Side-chain changes in a minibinder against a nucleoid-associated protein

The target was a nucleoid-associated protein from Candidatus Shapirobacteria, or possibly one domain of it. Its site was a largely hydrophobic surface formed by strands, helices and adjoining loops.

Target sequence: MFDKAKAGLQFMKIKKAVESESVEVEDSGVRVIISGFVGMGISEPKVKLLSVNGVENKVLLDTLNKALKKSLEVSAKKLKDMSGELQGMAGM

Starting binder, 68 residues: SPSPATIADVVVRAIGKKKFGGRDPERYDEFMRRFRRRLAAARERLEGMSDEEVVEDALQFQREVLLQ

This is the structural model for those sequences.
């Protein structure tokens, strides 16, 4: 019965279309794929692949993703701190 | 094998393309110009850093740019 296999192929086709919204950069043996997918609740870039000379590096991948999450938190805090500073200056 | 600076450049390029994409090439170019200026100024510090430390240092730049 091929209906189940055909449904699986349609799912994989949709999945590939969704993944085509990711960004890939490759240069000098370094390859990075980053996704940002609003429709699946992903609100921030997430590194899906990091490889060096064809060898995936999970340690660097995890470090990148931790740093990206930290980057968003620091950016929000810094913007909030700058807003308070400007309000203080308005008393001049 | 690629240098830590090359790894950082490719990573930051991917982040910039994801943030600005082909829909805002002027902002992408400015983002990359500022990053590369910072990376050049940090070149001596990158000596002796692990790959993880280089990536984390490059992403400190990205945090600063996102506020602007």
């Amino acid at each position: 019965m091929f209906d189940k296999a055909k449904a699986g192929l349609q799912f994989m086709k949709i999945k590939k279309a969704v993944e085509s919204e990711s960004v890939e950069v490759e240069d000098s043996g370094v390859r990075v794929i980053i996704s940002g997918f609003v429709g699946m609740g992903i609100s921030e870039p997430k590194v899906k692949l990091l490889s060096v000379n064809g060898v995936e590096n999970k340690v660097l991948l995890d470090t990148l993703n931790k740093a990206l999450k930290k980057s968003l938190e620091v950016s929000a805090k810094k913007l909030k701190d700058m807003s308070g500073e400007l309000q203080g200056m308005a008393g001049m | 094998s690629p240098s830590p600076a090359t790894i950082a450049d490719v990573v930051v390029r991917a982040i910039g393309k994801k943030k600005f994409g082909g829909r805002d090439p002027e902002r992408y170019d400015e983002f990359m110009r500022r990053f590369r200026r910072r990376l050049a100024a940090a070149r001596e510090r990158l000596e002796g850093m692990s790959d993880e430390e280089v990536v984390e240092d490059a992403l400190q730049f990205q945090r600063e740019v996102l506020l602007q």

Binder helix 1 lay mainly against the target's strands, and helix 3 ran along the target helix bearing L64 and L68. All structures and binding outcomes here were computational predictions, and none was measured. Each step changed the parent sequence, meaning the best design up to that point.

Step 1 changed V to I at position 11, R to L at 13, K to P at 18 and R to Y at 63. V11 had touched target L64, R13 had formed a salt bridge with target D27, K18 had hydrogen-bonded to the target backbone at E21 and G36, and R63 had met target S71 and V74. The set was predicted to be strongly deleterious. No reliable complex emerged, perhaps because proline disrupted helix 1 while the salt bridge was also removed.

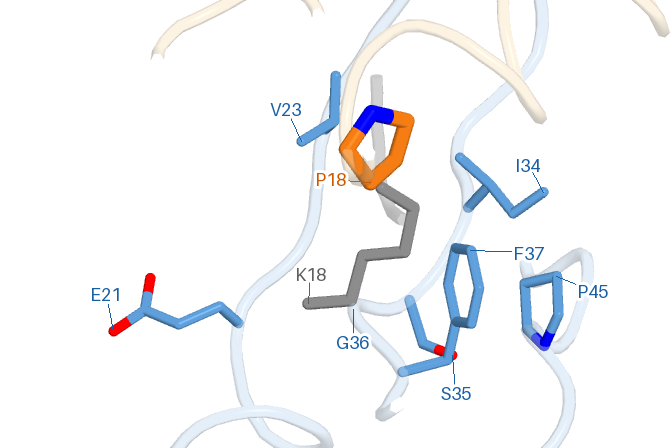
K to P at 18 near target E21, I34 and G36, with the old side chain gray, the new one orange and target residues blue. Throughout, dashed lines are the polar contacts of just the one model drawn; the description keeps to bonds found in a majority of the models.

Step 2 changed I to L at position 15, in helix 1, where isoleucine had only grazed target I34 and L68. This was predicted to be beneficial and was carried forward. Leucine rested against both residues, suggesting that branching farther from the backbone suited this hydrophobic spot.

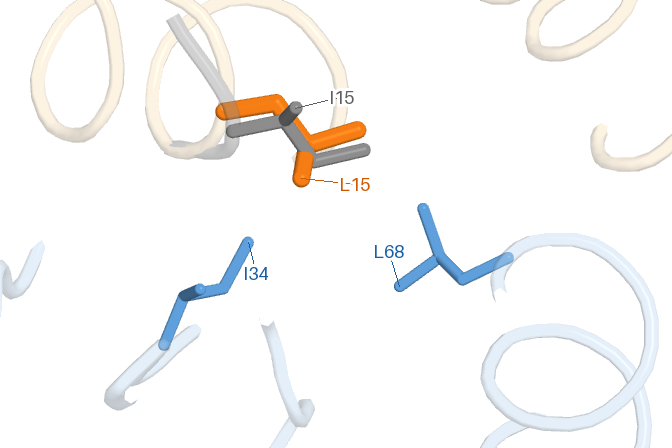
I to L at 15 beside target I34 and L68.

Step 3 combined P to N at position 2, I to K at 7, L to F at 15 and K to R at 18. On the target, P2 had touched V30 and V52, I7 had touched V30, L15 had met I34 and L68, and K18 had bonded to the backbone. The prediction was strongly deleterious, and the binder could not be placed with confidence. Polar groups near the target valines or crowding at position 15 may have contributed.

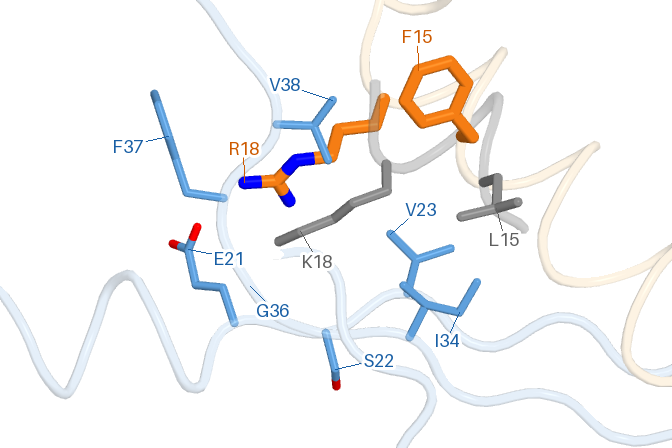
K to R at 18 and L to F at 15, overlaid on the parent pose near target V23, I34 and F37.

Step 4 changed R to E at position 13 and A to S at 14. R13 had paired with target D27, while A14 had nestled against target V25, V32 and I34. Together they were predicted to be strongly deleterious. Binder E13 and D9 now lay near target D27, probably repelling it, and serine kept alanine's contacts but brought a hydroxyl among hydrophobic groups.

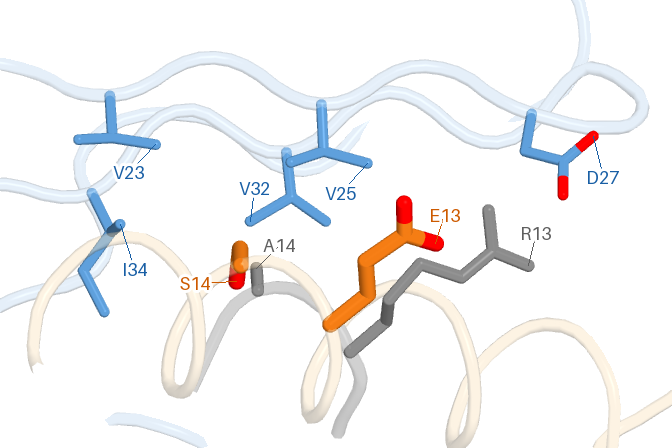
R to E at 13 and A to S at 14 with target V25, D27, V32 and I34.

Step 5 changed I to R at position 7, a helix 1 contact with target V30. This alone was predicted to be strongly deleterious. No dependable binding mode remained, plausibly because a long charged side chain did not suit the hydrophobic surroundings.

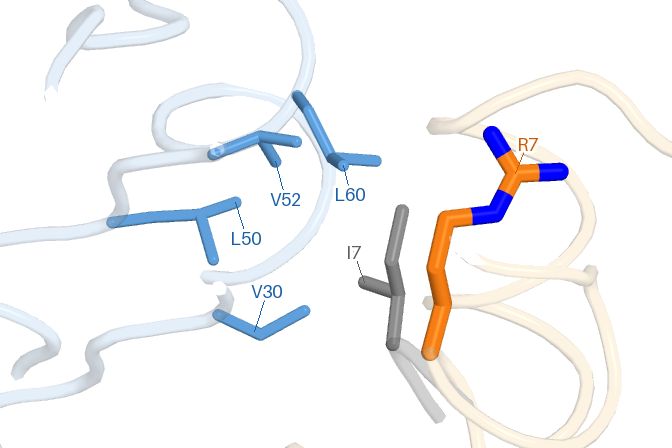
I to R at 7, overlaid on the parent pose near target V30, L50, V52 and L60.

Step 6 changed P to E at position 2, L to M at 15, E to P at 56 and L to R at 66. P2 and L15 had held their hydrophobic contacts, E56 had touched target T63, and L66 had skimmed target V38, S71 and S75. A strongly deleterious effect was predicted, with no trustworthy pose. Proline within helix 3 was one possible cause among several.

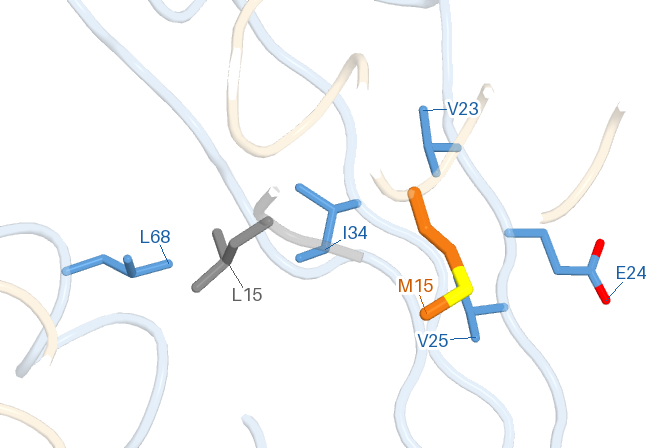
L to M at 15, overlaid on the parent pose near target I34 and L68.

Step 7 changed V to L at position 11, next to target L64, and R to M at 13, next to target V25 and D27. The pair was predicted to be deleterious. Both kept their neighbors, but the salt bridge disappeared and binder L15 shifted from target L68 to P45. Either the lost charge or the added bulk could have been responsible.

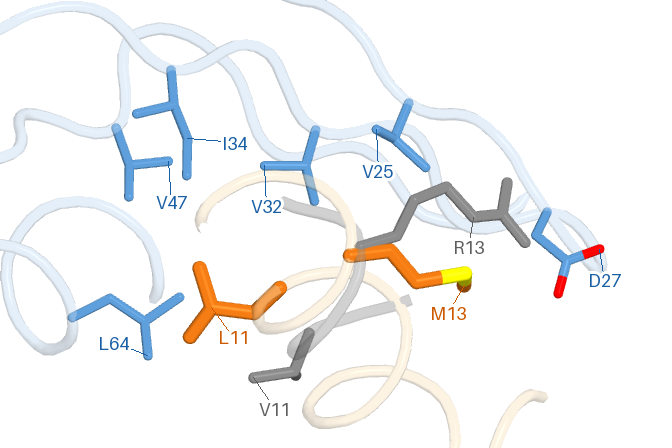
V to L at 11 and R to M at 13 near target V25, D27 and L64, with the parent overlaid on the new pose.

Step 8 changed I to W at position 7, where isoleucine had rested on target V30. It was predicted to be deleterious. Tryptophan reached target L50, V52 and L60, while helix 3 lost contact with target V74 and K78. The large ring may have gained local packing at the cost of the overall fit.

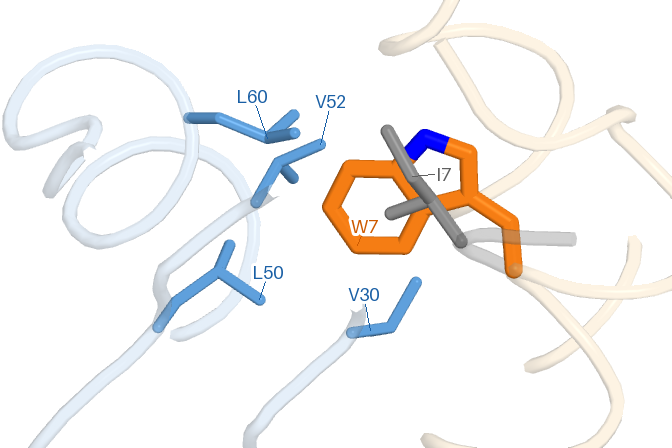
I to W at 7 among target V30, L50, V52 and L60.

Step 9 changed K to R at position 18, whose lysine had bonded to the backbone of target E21 and G36. The predicted effect was neutral, and the parent sequence was retained. Arginine bonded to the backbone of target V18, formed a salt bridge with target E21 and touched target F37, apparently an even trade.

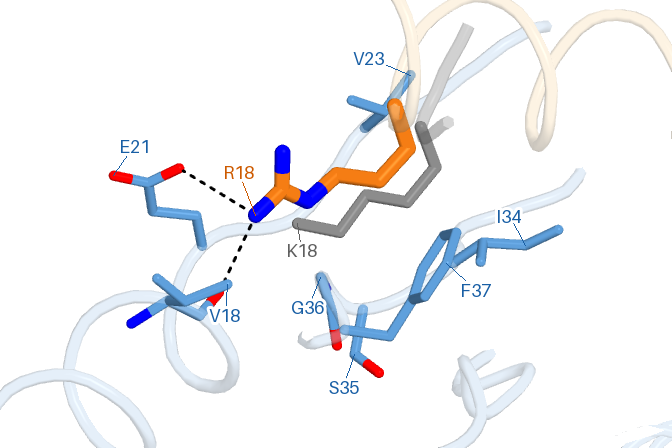
K to R at 18 with target V18, E21, G36 and F37.

Step 10 changed only R to E at position 13, the partner of target D27. This was predicted to be deleterious. Glutamate still touched target V25 but probably turned attraction to D27 into repulsion. The loss was smaller than in step 4, implying that serine at 14 had added its own penalty.

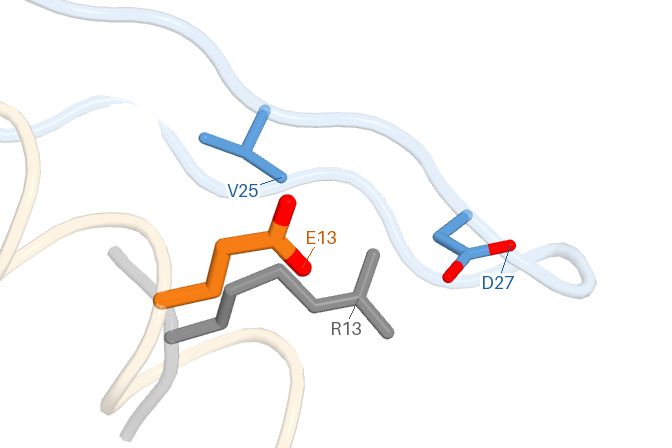
R to E at 13 beside target V25 and D27.

Step 11 combined L to E at position 15, K to G at 19, E to F at 52 and E to D at 56. L15 had contacted target I34 and L68, K19 target V38, and both glutamates target T63. The combination was predicted to be strongly deleterious and left the pose unresolved. Burying a charge at 15 was a likely cost, though it was not tested alone.

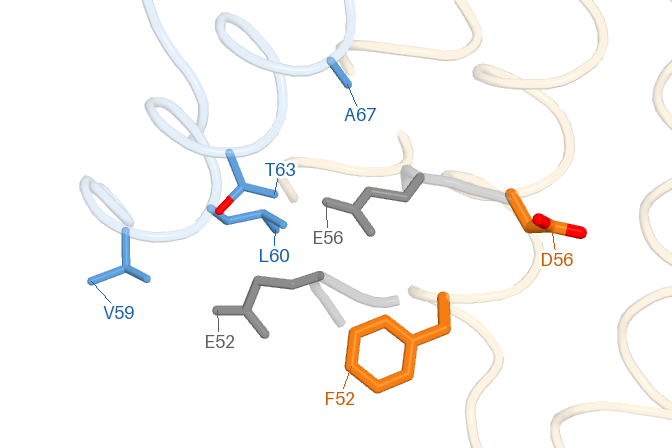
E to F at 52 and E to D at 56, overlaid on the parent pose near target V59, L60 and T63.

Step 12 changed A to E at position 42 and L to V at 59. A42, in helix 2, had no consistent target contact, whereas L59, in helix 3, had met target L64, A67 and L68. The changes were predicted to be beneficial, and both entered the parent sequence. E42 stayed off the interface, and the valine kept target A67 and L68. Binder V55 gained target T63, while K18 gained target I34 and lost its bond to G36. These mixed shifts did not clearly explain the improvement.

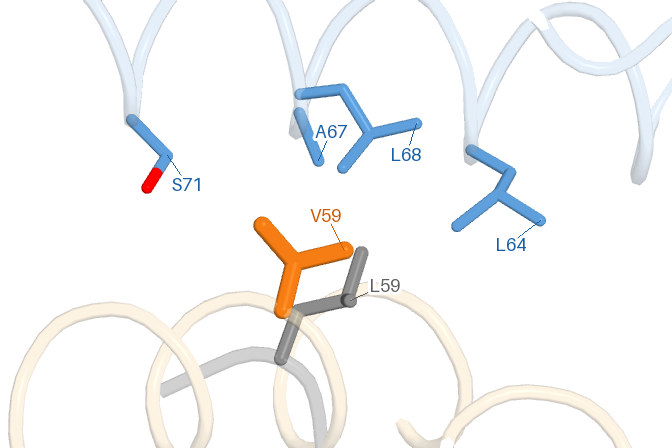
L to V at 59 with target L64, A67 and L68.

Step 13 changed P to R at position 2, R to L at 13, A to Y at 14 and E to Q at 56. P2 and A14 had faced target valines, R13 had paired with target D27, and E56 had touched target T63. The result was predicted to be strongly deleterious, without a credible complex. Tyrosine may have overfilled alanine's space, compounding the loss of the salt bridge.

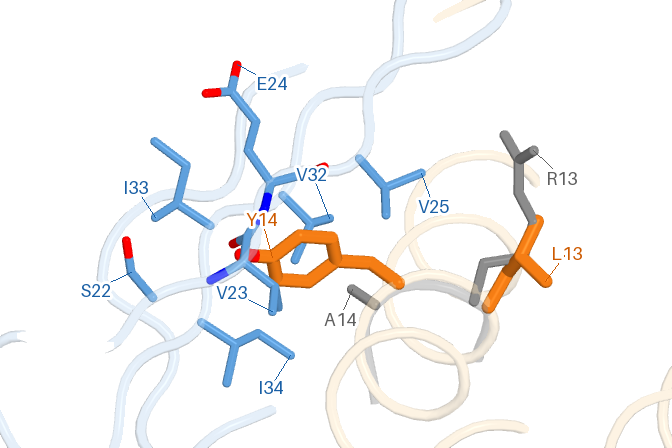
A to Y at 14 and R to L at 13, overlaid on the parent pose near target V25, V32 and I34.

Step 14 changed K to A at position 18, K to L at 19, D to P at 51 and R to T at 63. K18 had bonded to the backbone of target E21, K19 had lacked a steady partner, D51 had touched target L60, and R63 had lain on target S71 and V74, near K78. This set was predicted to be beneficial and became the parent sequence. A18 and L19 both met target F37, P51 stayed against target L60, and binder T63 hydrogen-bonded to target S71. Covering the aromatic ring and easing repulsion with K78 may both have helped, but no change was isolated.

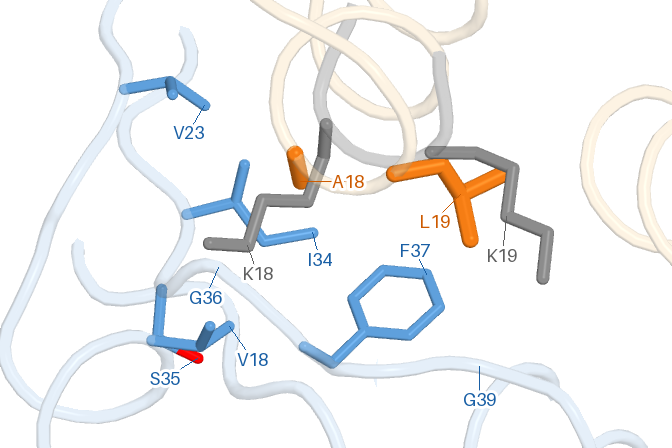
K to A at 18 and K to L at 19 near target I34, G36 and F37.

Step 15 changed L to V at position 19, E to V at 52, V to M at 55 and Q to L at 62. L19 had touched target F37, E52 target V59 and L60, and V55 target T63 and L64, while Q62 had made only glancing contact. The prediction was neutral, so none was kept. The valine at 19 retained F37 and methionine added target L50 and L60, but position 52 loosened and binder V10 lost target V32. Gains and losses seemed to cancel.

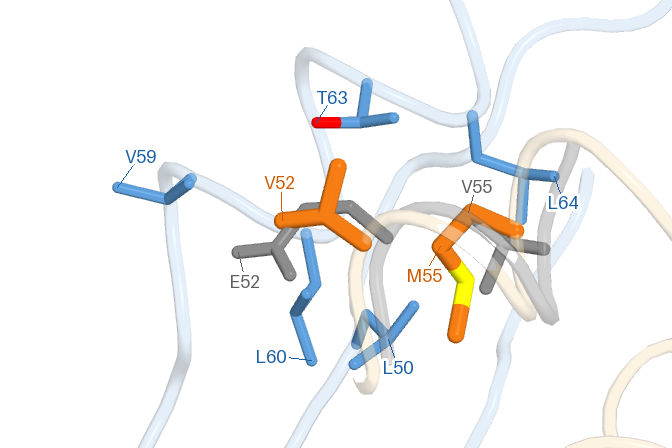
V to M at 55 and E to V at 52 with target L50, V59, L60 and L64.

Step 16 changed V to H at position 10 and E to G at 52. V10 had sat among target V25, D27, V30 and V32, and E52 against target V59 and L60. The pair was predicted to be strongly deleterious, and the binder's placement became uncertain. Histidine may have been too large and polar, and glycine may have weakened helix 3.

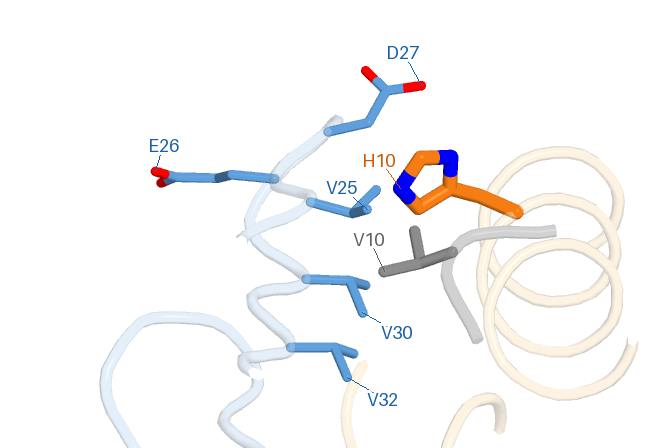
V to H at 10 among target V25, D27, V30 and V32.

The best design came from step 14 and was predicted to bind far better than the start, with a confidently modelled interface. It carried L15, A18, L19, E42, P51, V59 and T63.

Final sequence: SPSPATIADVVVRALGKALFGGRDPERYDEFMRRFRRRLAAERERLEGMSPEEVVEDAVQFQTEVLLQ

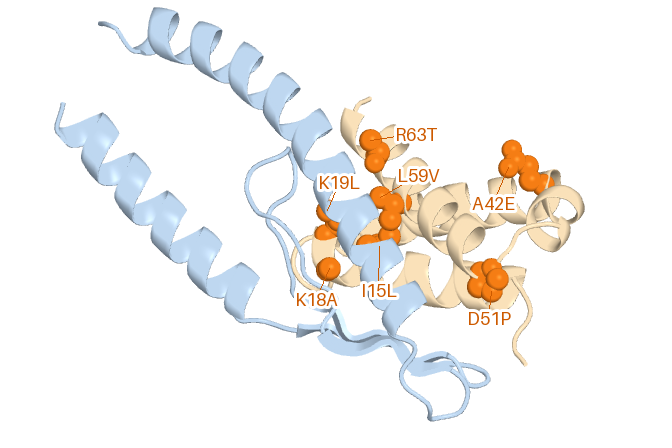
The final complex, with the target pale blue, the binder pale orange and side chains that differ from the start as orange spheres.

Overall, the predictions favored a binder with compact hydrophobic side chains toward the target's strands: P2, I7, V10, a small A14, and leucine over isoleucine at 15. They favored arginine at 13 opposite target D27. As parts of combined changes, they also favored nonpolar residues at 18 and 19 against target F37, valine at 59 against target A67 and L68, and threonine at 63 bonding to target S71. They disfavored positive charge or a large ring at 7 and negative charge at 13. Less certainly, since these came only in groups, they argued against polar or bulky residues at 10, 14 and 15, and proline at 18 or 56, although proline was accommodated at 51.